User: An arginine stands out in the middle of the site I'm studying, on a helix of a bacterial helix-turn-helix protein. An antibody Fv is placed against it, and I want to learn what makes the antibody better there. The target is the helix-turn-helix protein: MTYSPWTYWPIYANHNSTMRNDLCTIARFVLKKQRALLKISQEDLADRCQLDRTYISGFERGVRNISLNSLDKIIHGLGLTYEDFFNLCLQDFEENK
The starting heavy and light chains are: VH: EVQLLESGGDLIQPGGSLRLSCAASGVTFSDAWMSWVRQAPGKGLEWVSIIYSSGSTYYADSVKGRFTISRDNSKNTLYLQMHSLRAEDTAVYYCARTVGYYYEEVWGKGTTVTVSS VL: DIVMTQSPSFLSASVGDRVTITCRASQGINRVLAWYQQKPGKAPKLLIQAATTLQSGVPSRFSGSGSGTEFTLTISSLQPEDFATYYCQQELLKPYTFGQGTKVEIK

A model of the two together, with the target as the first chain:
Amino acid sequence: MTYSPWTYWPIYANHNSTMRNDLCTIARFVLKKQRALLKISQEDLADRCQLDRTYISGFERGVRNISLNSLDKIIHGLGLTYEDFFNLCLQDFEENK
Amino acid sequence: EVQLLESGGDLIQPGGSLRLSCAASGVTFSDAWMSWVRQAPGKGLEWVSIIYSSGSTYYADSVKGRFTISRDNSKNTLYLQMHSLRAEDTAVYYCARTVGYYYEEVWGKGTTVTVSS
Amino acid sequence: DIVMTQSPSFLSASVGDRVTITCRASQGINRVLAWYQQKPGKAPKLLIQAATTLQSGVPSRFSGSGSGTEFTLTISSLQPEDFATYYCQQELLKPYTFGQGTKVEIK
């Protein structure tokens, strides 16, 4: 029995919400952390994005994915450039792989 | 071309009421963020209120409970209903279309409110 | 409330000078900052949004920089028409507060 160094499996903890296996999960952690650092509520962010607060809440809890259009609104609503966002995503991926 | 024109500014006694209007042309009101910003004589800019395209409204603490922002999309007009006016409400009142990252911002020319005995 | 503090409050400079105006936020706001120019008797004019994005029709001698808590408006070569008062505004957290303003005079 052999394990690949690139897979973490069944001795792995069940923490799907923390696994960086897809872009949506990476974006979720990056954007949630940014909102927390800015000390703004989900309602404040929803207002800036012109999205429902429940949309933001559902995205942050991992119970919904978002469209690219909504992602674009959230990136700008948080005052990030695309470069800021991509760099934060790279950093998050590197720190949690 | 987007244009904003304020009206309704007047001289009024403390405790009085006044309604400001802001007529917009060249813009679809329903997708705009609209705000009021005021400037006391010789002073800086002060944010007063905003109404988002969703209809959500927010106010500065200095005017909360006394001022009400609203809009009538059928008339393409923004309103600021002011009650219990005080001397410190004396200012030029600007309406503005507050823009997101991709939109130009437009301001009206202002309307003057003077609260004096 | 997020307090926006501008420095200096008053500035006198010669035509051709490089002018720097600083704005400090009382908490991190990423790039959610706008710069305005206001000439006497006129409405404010948006110069820069999102800390660095120059608005259409604004001369290229104007530039913005910064992120987080420290922001700078720079006029690379001051012109006579740049006599005005300049304001920063954060648009992250209601109430969307302005700085106290910086009055720029040309010597």
């Amino acid at each position: 029995m052999t394990y690949s160094p690139w897979t973490y499996w069944p001795i792995y903890a069940n923490h799907n919400s923390t696994m960086r296996n897809d872009l949506c999960t990476i974006a979720r952690f990056v954007l949630k952390k940014q909102r927390a650092l800015l000390k703004i509520s989900q309602e404040d962010l929803a207002d800036r994005c012109q999205l429902d607060r429940t949309y933001i809440s559902g995205f942050e809890r991992g119970v919904r994915n978002i469209s690219l259009n909504s992602l674009d609104k959230i990136i700008h609503g948080l005052g990030l450039t695309y470069e800021d966002f991509f760099n934060l995503c790279l950093q998050d991926f590197e720190e949690n792989k | 071309e987007v244009q904003l024109l304020e009206s309704g500014g007047d001289l009024i006694q403390p405790g009085g009421s006044l309604r400001l209007s802001c007529a917009a042309s060249g813009v679809t009101f329903s997708d705009a963020w609209m705000s009021w910003v005021r400037q006391a004589p010789g002073k800086g800019l002060e944010w007063v209120s905003i109404i988002y395209s969703s209809g959500s409204t927010y106010y500065a603490d200095s005017v909360k409970g006394r001022f009400t922002i609203s809009r009538d999309n059928s008339k393409n007009t923004l309103y600021l209903q002011m009650h219990s006016l005080r001397a410190e409400d004396t200012a030029v009142y600007y309406c503005a279309r507050t823009v997101g990252y991709y939109y130009e911002e437009v301001w009206g020319k202002g309307t003057t409110v003077t609260v004096s005995s | 409330d997020i307090v926006m503090t501008q420095s200096p409050s008053f500035l006198s400079a010669s035509v051709g000078d490089r002018v720097t105006i600083t704005c400090r936020a009382s908490q991190g706001i990423n790039r959610v900052l706008a710069w305005y120019q206001q000439k006497p008797g006129k409405a404010p004019k948006l110069l820069i949004q999102a800390a660095t994005t120059l608005q259409s029709g604004v001369p290229s001698r104007f530039s913005g920089s910064g992120s987080g808590t420290e922001f700078t408006l720079t006029i690379s070569s001051l012109q006579p028409e740049d006599f005005a008062t300049y304001y920063c505004q954060q648009e992250l957290l209601k109430p969307y507060t302005f700085g106290q303003g910086t009055k720029v005079e040309i010597k």
How should I read the numbers and the results?

Reply: The arginine is R48 of the target. Residues are counted straight along each chain as shown, not by an antibody numbering scheme. Structures and binding results alike are computed here; none has been measured. Around R48 lie acidic D44 and D47, a greasy patch at L38 and I40, and a stretch from G77 to D84 that faces the light chain.

User: Start with the light chain. R31 in CDR-L1 pairs with target D84 through a salt bridge, shares a backbone hydrogen bond with G79 and packs on T81. L92 in CDR-L3 packs on L38 and I40. Summarise the binding consequence of the R31K/L92F mutant.

Reply: Strongly reduced binding is predicted, so the parent sequence stays as it is. The modelling settles on no trustworthy placement, which leaves no new contacts to read. Lysine keeps the positive charge, so loss of charge is unlikely to be the explanation, and the two replacements can't be told apart.

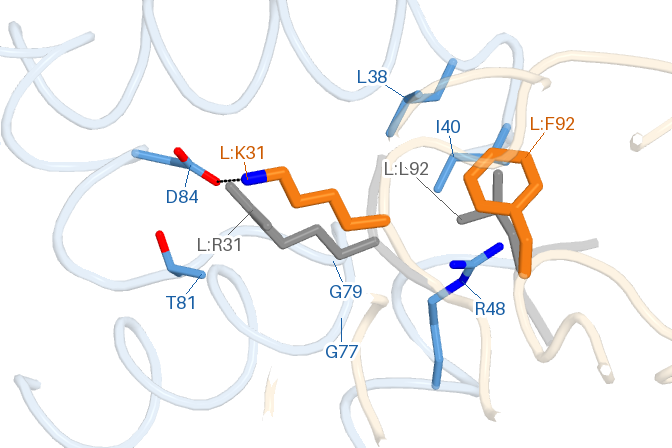
Light-chain R31K and L92F near target residues L38, I40, G79, T81 and D84, with the old side chains in gray, the new ones in orange and the target in blue. These views use one predicted model apiece and draw its polar contacts as dashes; the discussion ignores those that don't recur across predictions.

User: Next, heavy-chain S53E with light-chain V32E. S53, in CDR-H2, hydrogen-bonds to target Q50. V32, in CDR-L1, only grazes R48, G77, L78 and G79. Does this pair leave binding intact?

Reply: No, it is predicted to impair binding badly, and the parent sequence is kept. Again the mutant has no reliable modelled position. A charged glutamate beside greasy L78 may be poorly suited, but that is an inference, and S53E could equally be responsible.

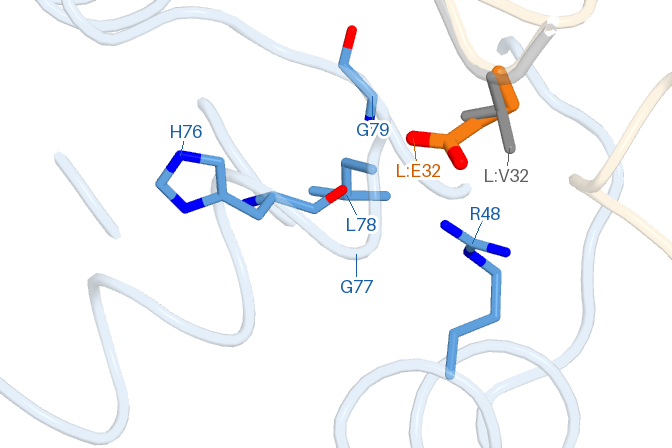
Light-chain V32E laid onto the earlier design's pose, near target residues R48, G77, L78 and G79.

User: Is this binder improved by heavy-chain Y102R with light-chain N30E/R31S? Y102, in CDR-H3, makes slight contact with target D72. N30, in CDR-L1, hydrogen-bonds to Q34 and to the backbone of L78, and packs on L38 and G79. R31 still has its D84 salt bridge and its contacts with G79 and T81.

Reply: It appears not; predicted binding is far worse, and the parent sequence is unchanged. No dependable arrangement emerges for the mutant. Serine is short and uncharged, so it probably can't replace arginine's pairing with D84, though the three replacements share the result.

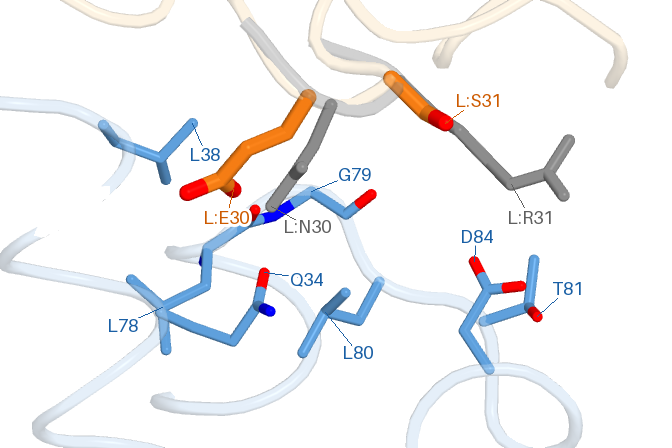
Light-chain N30E and R31S laid onto the earlier design's pose, near target residues Q34, L38, L78, G79 and D84.

User: Would it be possible for you to tell me how binding shifts, if at all, with heavy-chain W33R/S56D and light-chain R31Y? W33, in CDR-H1, packs on target R48 and Q50; S56, in CDR-H2, lightly touches D47; R31 is as before.

Reply: It is predicted to shift sharply downward, and the parent sequence stands. The mutant's position at the interface can't be modelled with confidence. Charge offers a plausible reason: R33 would bring a positive group towards R48, and D56 a negative one towards D47. How much R31Y adds is unknown.

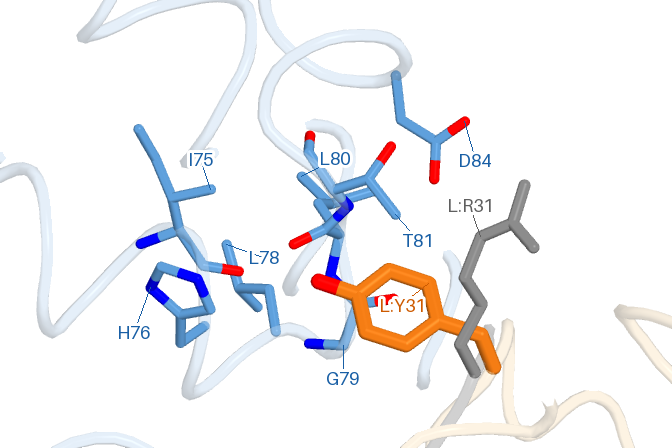
Light-chain R31Y laid onto the earlier design's pose, near target residues G79, T81 and D84.

User: Now light-chain E91D alone. E91, in CDR-L3, hydrogen-bonds to target R48 through its own backbone. Predict the outcome for complex formation.

Reply: Complex formation is predicted to be favoured, by a plain margin. E91D joins the parent sequence. D91 keeps the backbone hydrogen bond and adds a salt bridge to R48. Both residues are acidic, so the gain probably comes from the shorter side chain being better placed to pair with the arginine.

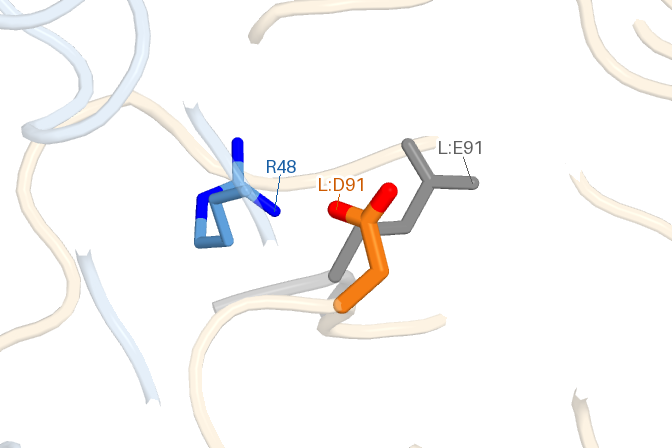
Light-chain E91D beside target residue R48.

User: With D91 in place, summarise the binding consequence of light-chain I29P. I29 sits in CDR-L1 and only brushes target L38.

Reply: Reduced binding is predicted, so I29 stays in the parent sequence. P29 has no steady target contact. Heavy-chain S54 and S56 gain hydrogen bonds to D47, and light-chain L92 packs on L78. Against that, W33 loses Q50, Y58 loses its packing on D47, and light-chain Q27 loses its hydrogen bond to the backbone of L38. Proline is rigid, so it may disturb the loop that holds Q27.

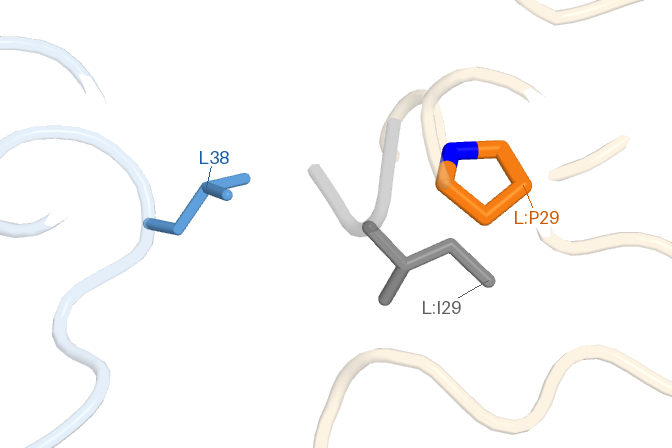
Light-chain I29P near target residue L38.

User: Does heavy-chain S56K with light-chain Q27F/R31Y leave binding intact? S56 lightly touches target D47, Q27 hydrogen-bonds to the backbone of L38, and R31 has the D84 salt bridge along with G79 and T81.

Reply: No, it is predicted to impair binding severely, and the parent sequence is retained. The model finds no placement worth trusting. Phenylalanine can't form the side-chain hydrogen bond that Q27 makes, which may contribute, but the three replacements can't be separated.

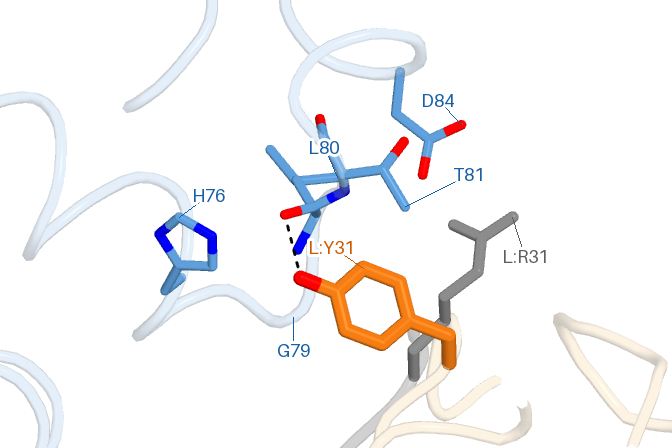
Light-chain R31Y near target residues G79, T81 and D84.

User: Is this binder improved by heavy-chain A32G/Y58H/E104K? A32, in CDR-H1, and E104, in CDR-H3, have no steady target contact. Y58, in CDR-H2, hydrogen-bonds to target E43 and D47 and packs on D47.

Reply: It appears so; binding is predicted to be plainly better, and all three replacements enter the parent sequence. The contacts don't explain why. H58 only skims D47, while G32 and K104 touch nothing steadily. Elsewhere, Y101 now packs on C49 and Y102 on H76. No single replacement can claim the gain.

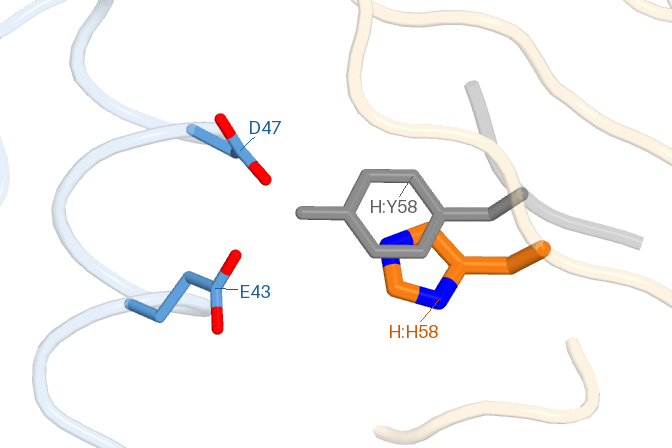
Heavy-chain Y58H near target residues E43 and D47.

User: From that new parent sequence, would it be possible for you to tell me how binding shifts, if at all, with heavy-chain S56G/Y101D and light-chain D91L? S56 now hydrogen-bonds to target D47. Y101, in CDR-H3, hydrogen-bonds to the backbone of R48 and packs on R48, C49, H76 and G77. D91 has its backbone hydrogen bond and salt bridge to R48.

Reply: It is predicted to shift steeply downward, and the parent sequence holds. G56 and D101 make no steady contact, and L91 keeps only the backbone hydrogen bond to R48. Y102 also loses its packing on H76, and light-chain N30 its hydrogen bond to Q34. Lost aromatic packing and a lost charge pair probably both matter, in unknown shares.

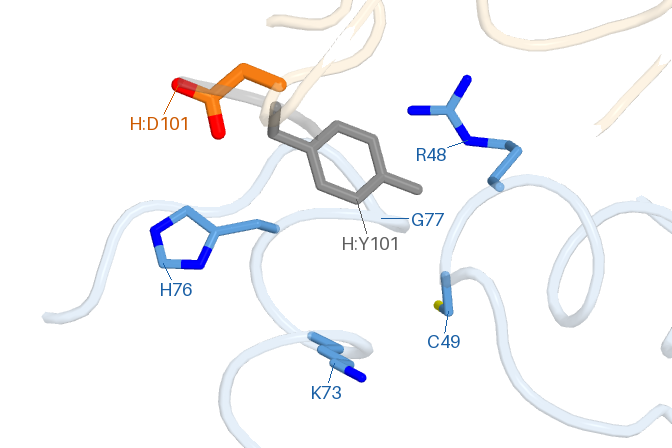
Heavy-chain Y101D near target residues R48, C49, H76 and G77.

User: Predict the outcome of heavy-chain Y52E/Y101K/Y102F on complex formation. Y52, in CDR-H2, packs on target D47; Y101 has the R48, C49, H76 and G77 contacts just described; Y102 hydrogen-bonds to H76 and packs on it.

Reply: Complex formation is predicted to be disfavoured, and the parent sequence remains. E52 sits close to D47, K101 makes only slight contact with R48, and F102 packs on R48 instead of H76. W33 gains packing on D47, but light-chain D91 loses its salt bridge. Repulsion between the like charges of E52 and D47 is a likely part of the cost, though not a proven one.

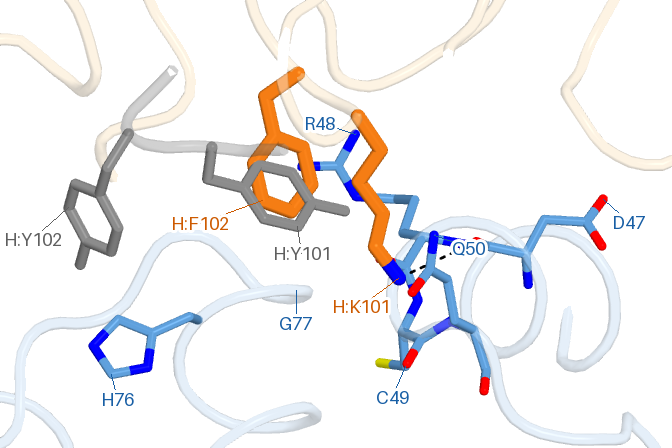
Heavy-chain Y101K and Y102F, with the old binder laid onto the new pose, near target residues R48, C49, H76 and G77.

User: Summarise the binding consequence of heavy-chain G100S. G100 is in CDR-H3 and has a faint contact with target Q50.

Reply: Essentially unaltered binding is predicted, so the replacement is not carried forward. S100 has the same faint contact with Q50, and Y101 loses its packing on C49. Serine is small too, which may be why so little changes.

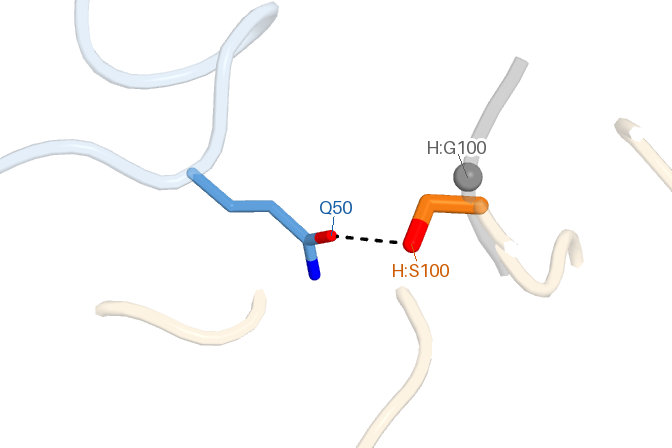
Heavy-chain G100S near target residue Q50.

User: Does light-chain L92S, on its own, leave binding intact? L92 packs on target L38 and I40.

Reply: No, it is predicted to impair binding, and L92 stays in the parent sequence. S92 gains a backbone hydrogen bond to R48 but no longer packs on the greasy pair. Y101 also loses C49, D91 its salt bridge with R48, and L93 its packing on I40. A small polar side chain probably can't replace leucine against L38 and I40.

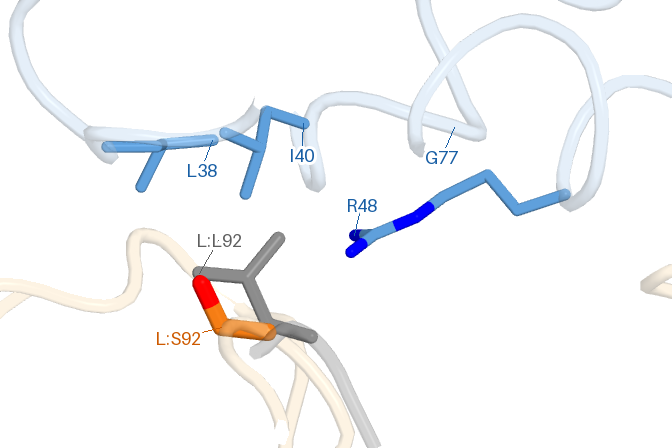
Light-chain L92S near target residues L38, I40 and R48.

User: Is this binder improved by heavy-chain Y102R with light-chain N30T/L93A? Y102 hydrogen-bonds to target H76 and packs on it. N30 reaches Q34, L38, G79 and the backbone of L78. L93, in CDR-L3, packs on I40.

Reply: It appears not; predicted binding is much worse, and the parent sequence is kept. The whole binder shifts on the target. R102 has no steady contact, T30 keeps only its packing on L38, and A93 does little more than graze R48. Y101 loses C49, and D91 loses its salt bridge. Alanine is probably too small to cover I40 as leucine does, but the blame is shared three ways.

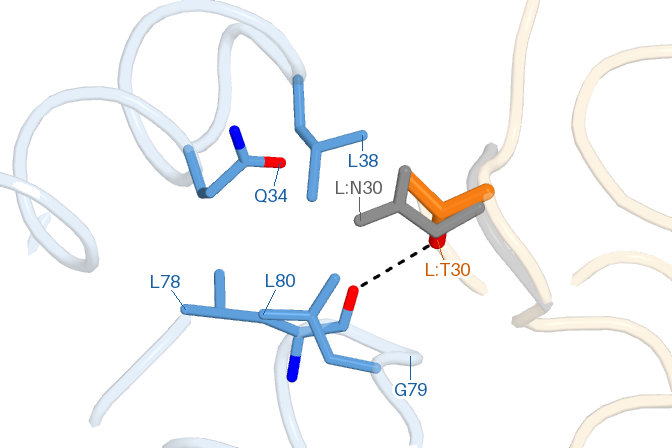
Light-chain N30T near target residues Q34, L38, L78 and G79.

User: Would it be possible for you to tell me how binding shifts, if at all, with heavy-chain W33F and light-chain Y96Q? In the current parent sequence W33 packs on target R48, and Y96, in CDR-L3, has no steady contact.

Reply: It is predicted to shift upward, plainly, and both replacements join the parent sequence. F33 packs on R48 and Q50, Q96 still touches nothing steadily, and L92 loses its packing on I40. Phenylalanine is smaller yet still aromatic, so it may fit beside R48 more easily. Y96Q came with it, so the credit stays shared.

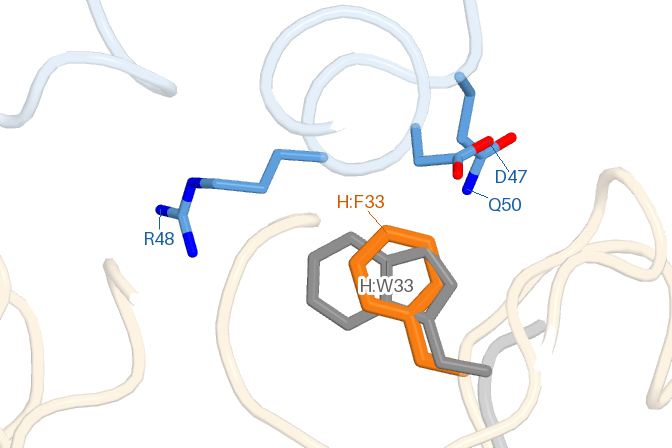
Heavy-chain W33F near target residues R48 and Q50.

User: Predict the outcome of heavy-chain F33D/S56H on complex formation. F33 packs on target R48 and Q50, and S56 hydrogen-bonds to D47.

Reply: Complex formation is predicted to be disfavoured, and F33 and S56 remain in the parent sequence. H56 does well locally, with hydrogen bonds to E43 and D47 and packing on both. D33 only grazes D47 and Q50. Losing the aromatic ring, and placing a negative charge near D47, probably outweighs what H56 gains.

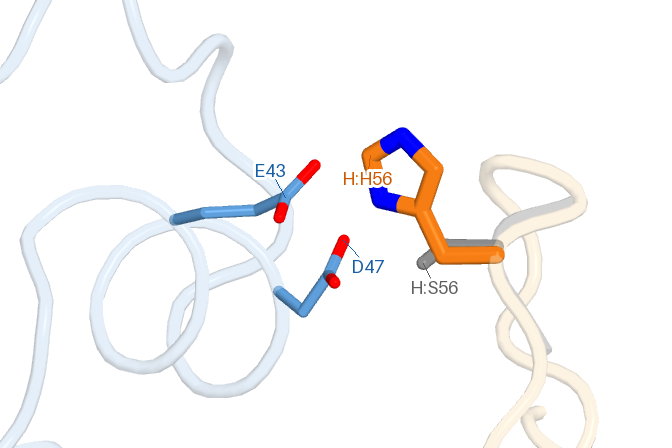
Heavy-chain S56H near target residues E43 and D47.

User: Summarise the binding consequence of light-chain N30Q. N30 hydrogen-bonds to target Q34 and the backbone of L78, and packs on L38 and G79.

Reply: Strongly reduced binding is predicted, so N30 stays. Q30 still hydrogen-bonds to Q34 and the backbone of L78, and adds the backbone of G79, but its packing is gone. Next door, R31 loses its backbone hydrogen bond with G79 and its packing on T81, and Q27 loses L38. New contacts from S53 to Q50, Y101 to G77 and V32 to G79 don't make up for this. The longer side chain probably crowds a snug spot.

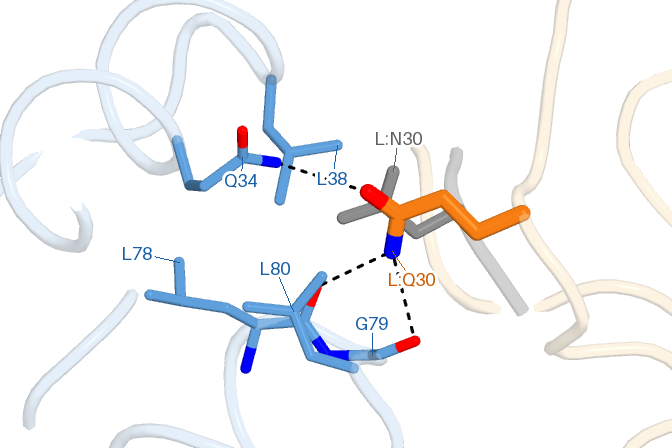
Light-chain N30Q near target residues Q34, L38, L78 and G79.

User: Does light-chain L93M leave binding intact? L93 packs on target I40.

Reply: No, it is predicted to impair binding severely, and L93 is retained. Locally the contacts look fine: M93 packs on K39 and I40, and L92 regains I40. On the heavy chain, though, S54 and S56 both lose their hydrogen bonds to D47. That may be part of the cost, but the contacts don't fully explain so large a drop.

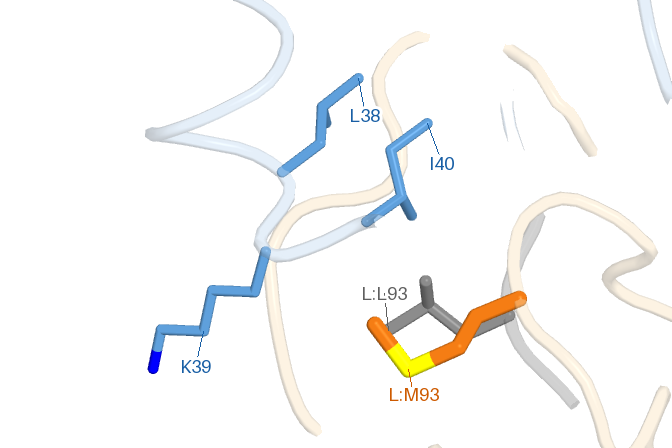
Light-chain L93M near target residues K39 and I40.

User: Is this binder improved by light-chain D91Y? D91 has a backbone hydrogen bond and a salt bridge to target R48.

Reply: It appears not; predicted binding worsens, and D91 stays in the parent sequence. Y91 keeps the backbone hydrogen bond but loses the salt bridge. L92 gains packing on I40 and a backbone hydrogen bond to R48, while Q27 loses L38. Uncharged tyrosine can't pair with the arginine's charge, which is the likeliest reason.

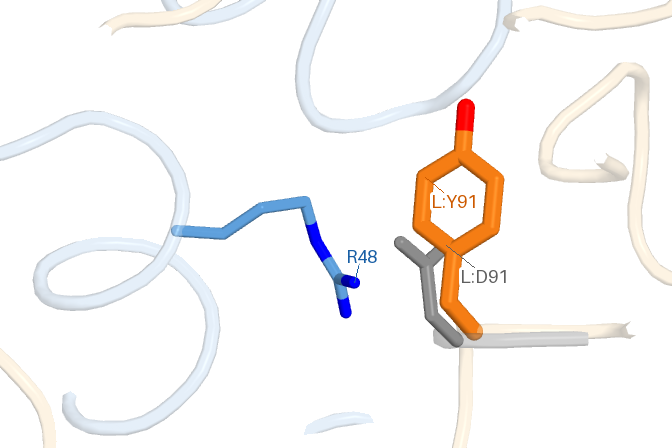
Light-chain D91Y beside target residue R48.

User: Which design comes out on top, and what does this target want from a binder?

Reply: The best design is the parent sequence as it now stands, with heavy-chain A32G, W33F, Y58H and E104K and light-chain E91D and Y96Q. It is predicted to bind far better than the starting antibody. Its sequences are: VH: EVQLLESGGDLIQPGGSLRLSCAASGVTFSDGFMSWVRQAPGKGLEWVSIIYSSGSTHYADSVKGRFTISRDNSKNTLYLQMHSLRAEDTAVYYCARTVGYYYKEVWGKGTTVTVSS VL: DIVMTQSPSFLSASVGDRVTITCRASQGINRVLAWYQQKPGKAPKLLIQAATTLQSGVPSRFSGSGSGTEFTLTISSLQPEDFATYYCQQDLLKPQTFGQGTKVEIK

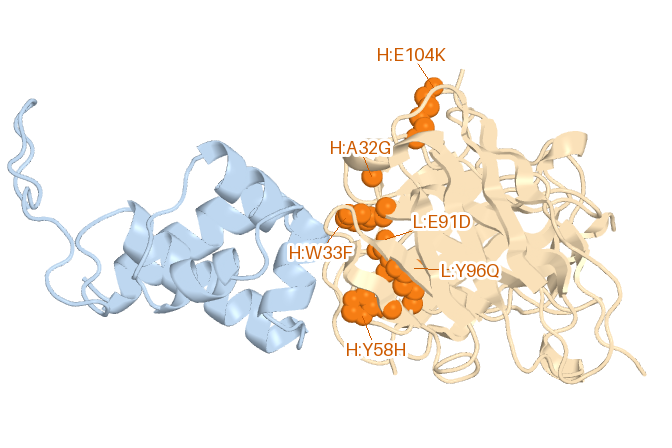
The whole final complex, with the target in pale blue, the binder in pale orange and the side chains that differ from the start as orange spheres.

User: And the lessons, position by position?

Reply: The clearest one is at R48. The predictions favor a short acid at light-chain 91: aspartate does better than glutamate, and tyrosine does worse, each tested alone. An aromatic at heavy-chain 33 also seems to suit R48. Phenylalanine is favored over tryptophan, though it arrived with Y96Q, and arginine and aspartate there appear only in losing combinations.

At L38 and I40, the predictions favor leucine at light-chain 92 and 93. Serine at 92 and methionine at 93 each cost binding alone, so greasiness by itself isn't enough. At light-chain 30, asparagine fits closely; even glutamine, one step longer, is strongly disfavoured. I29 is better not swapped for proline.

R31 pairs with D84, and K94 with D44. Keeping R31 is prudent, but its replacements were never tested alone, and K94 was never changed. Near D47, small polar S54 and S56 supply hydrogen bonds and Y52 packs. Added acids are best avoided there, a caution that rests on grouped replacements. Heavy-chain 100 tolerates serine, while the gain from A32G/Y58H/E104K belongs to the group and remains unexplained.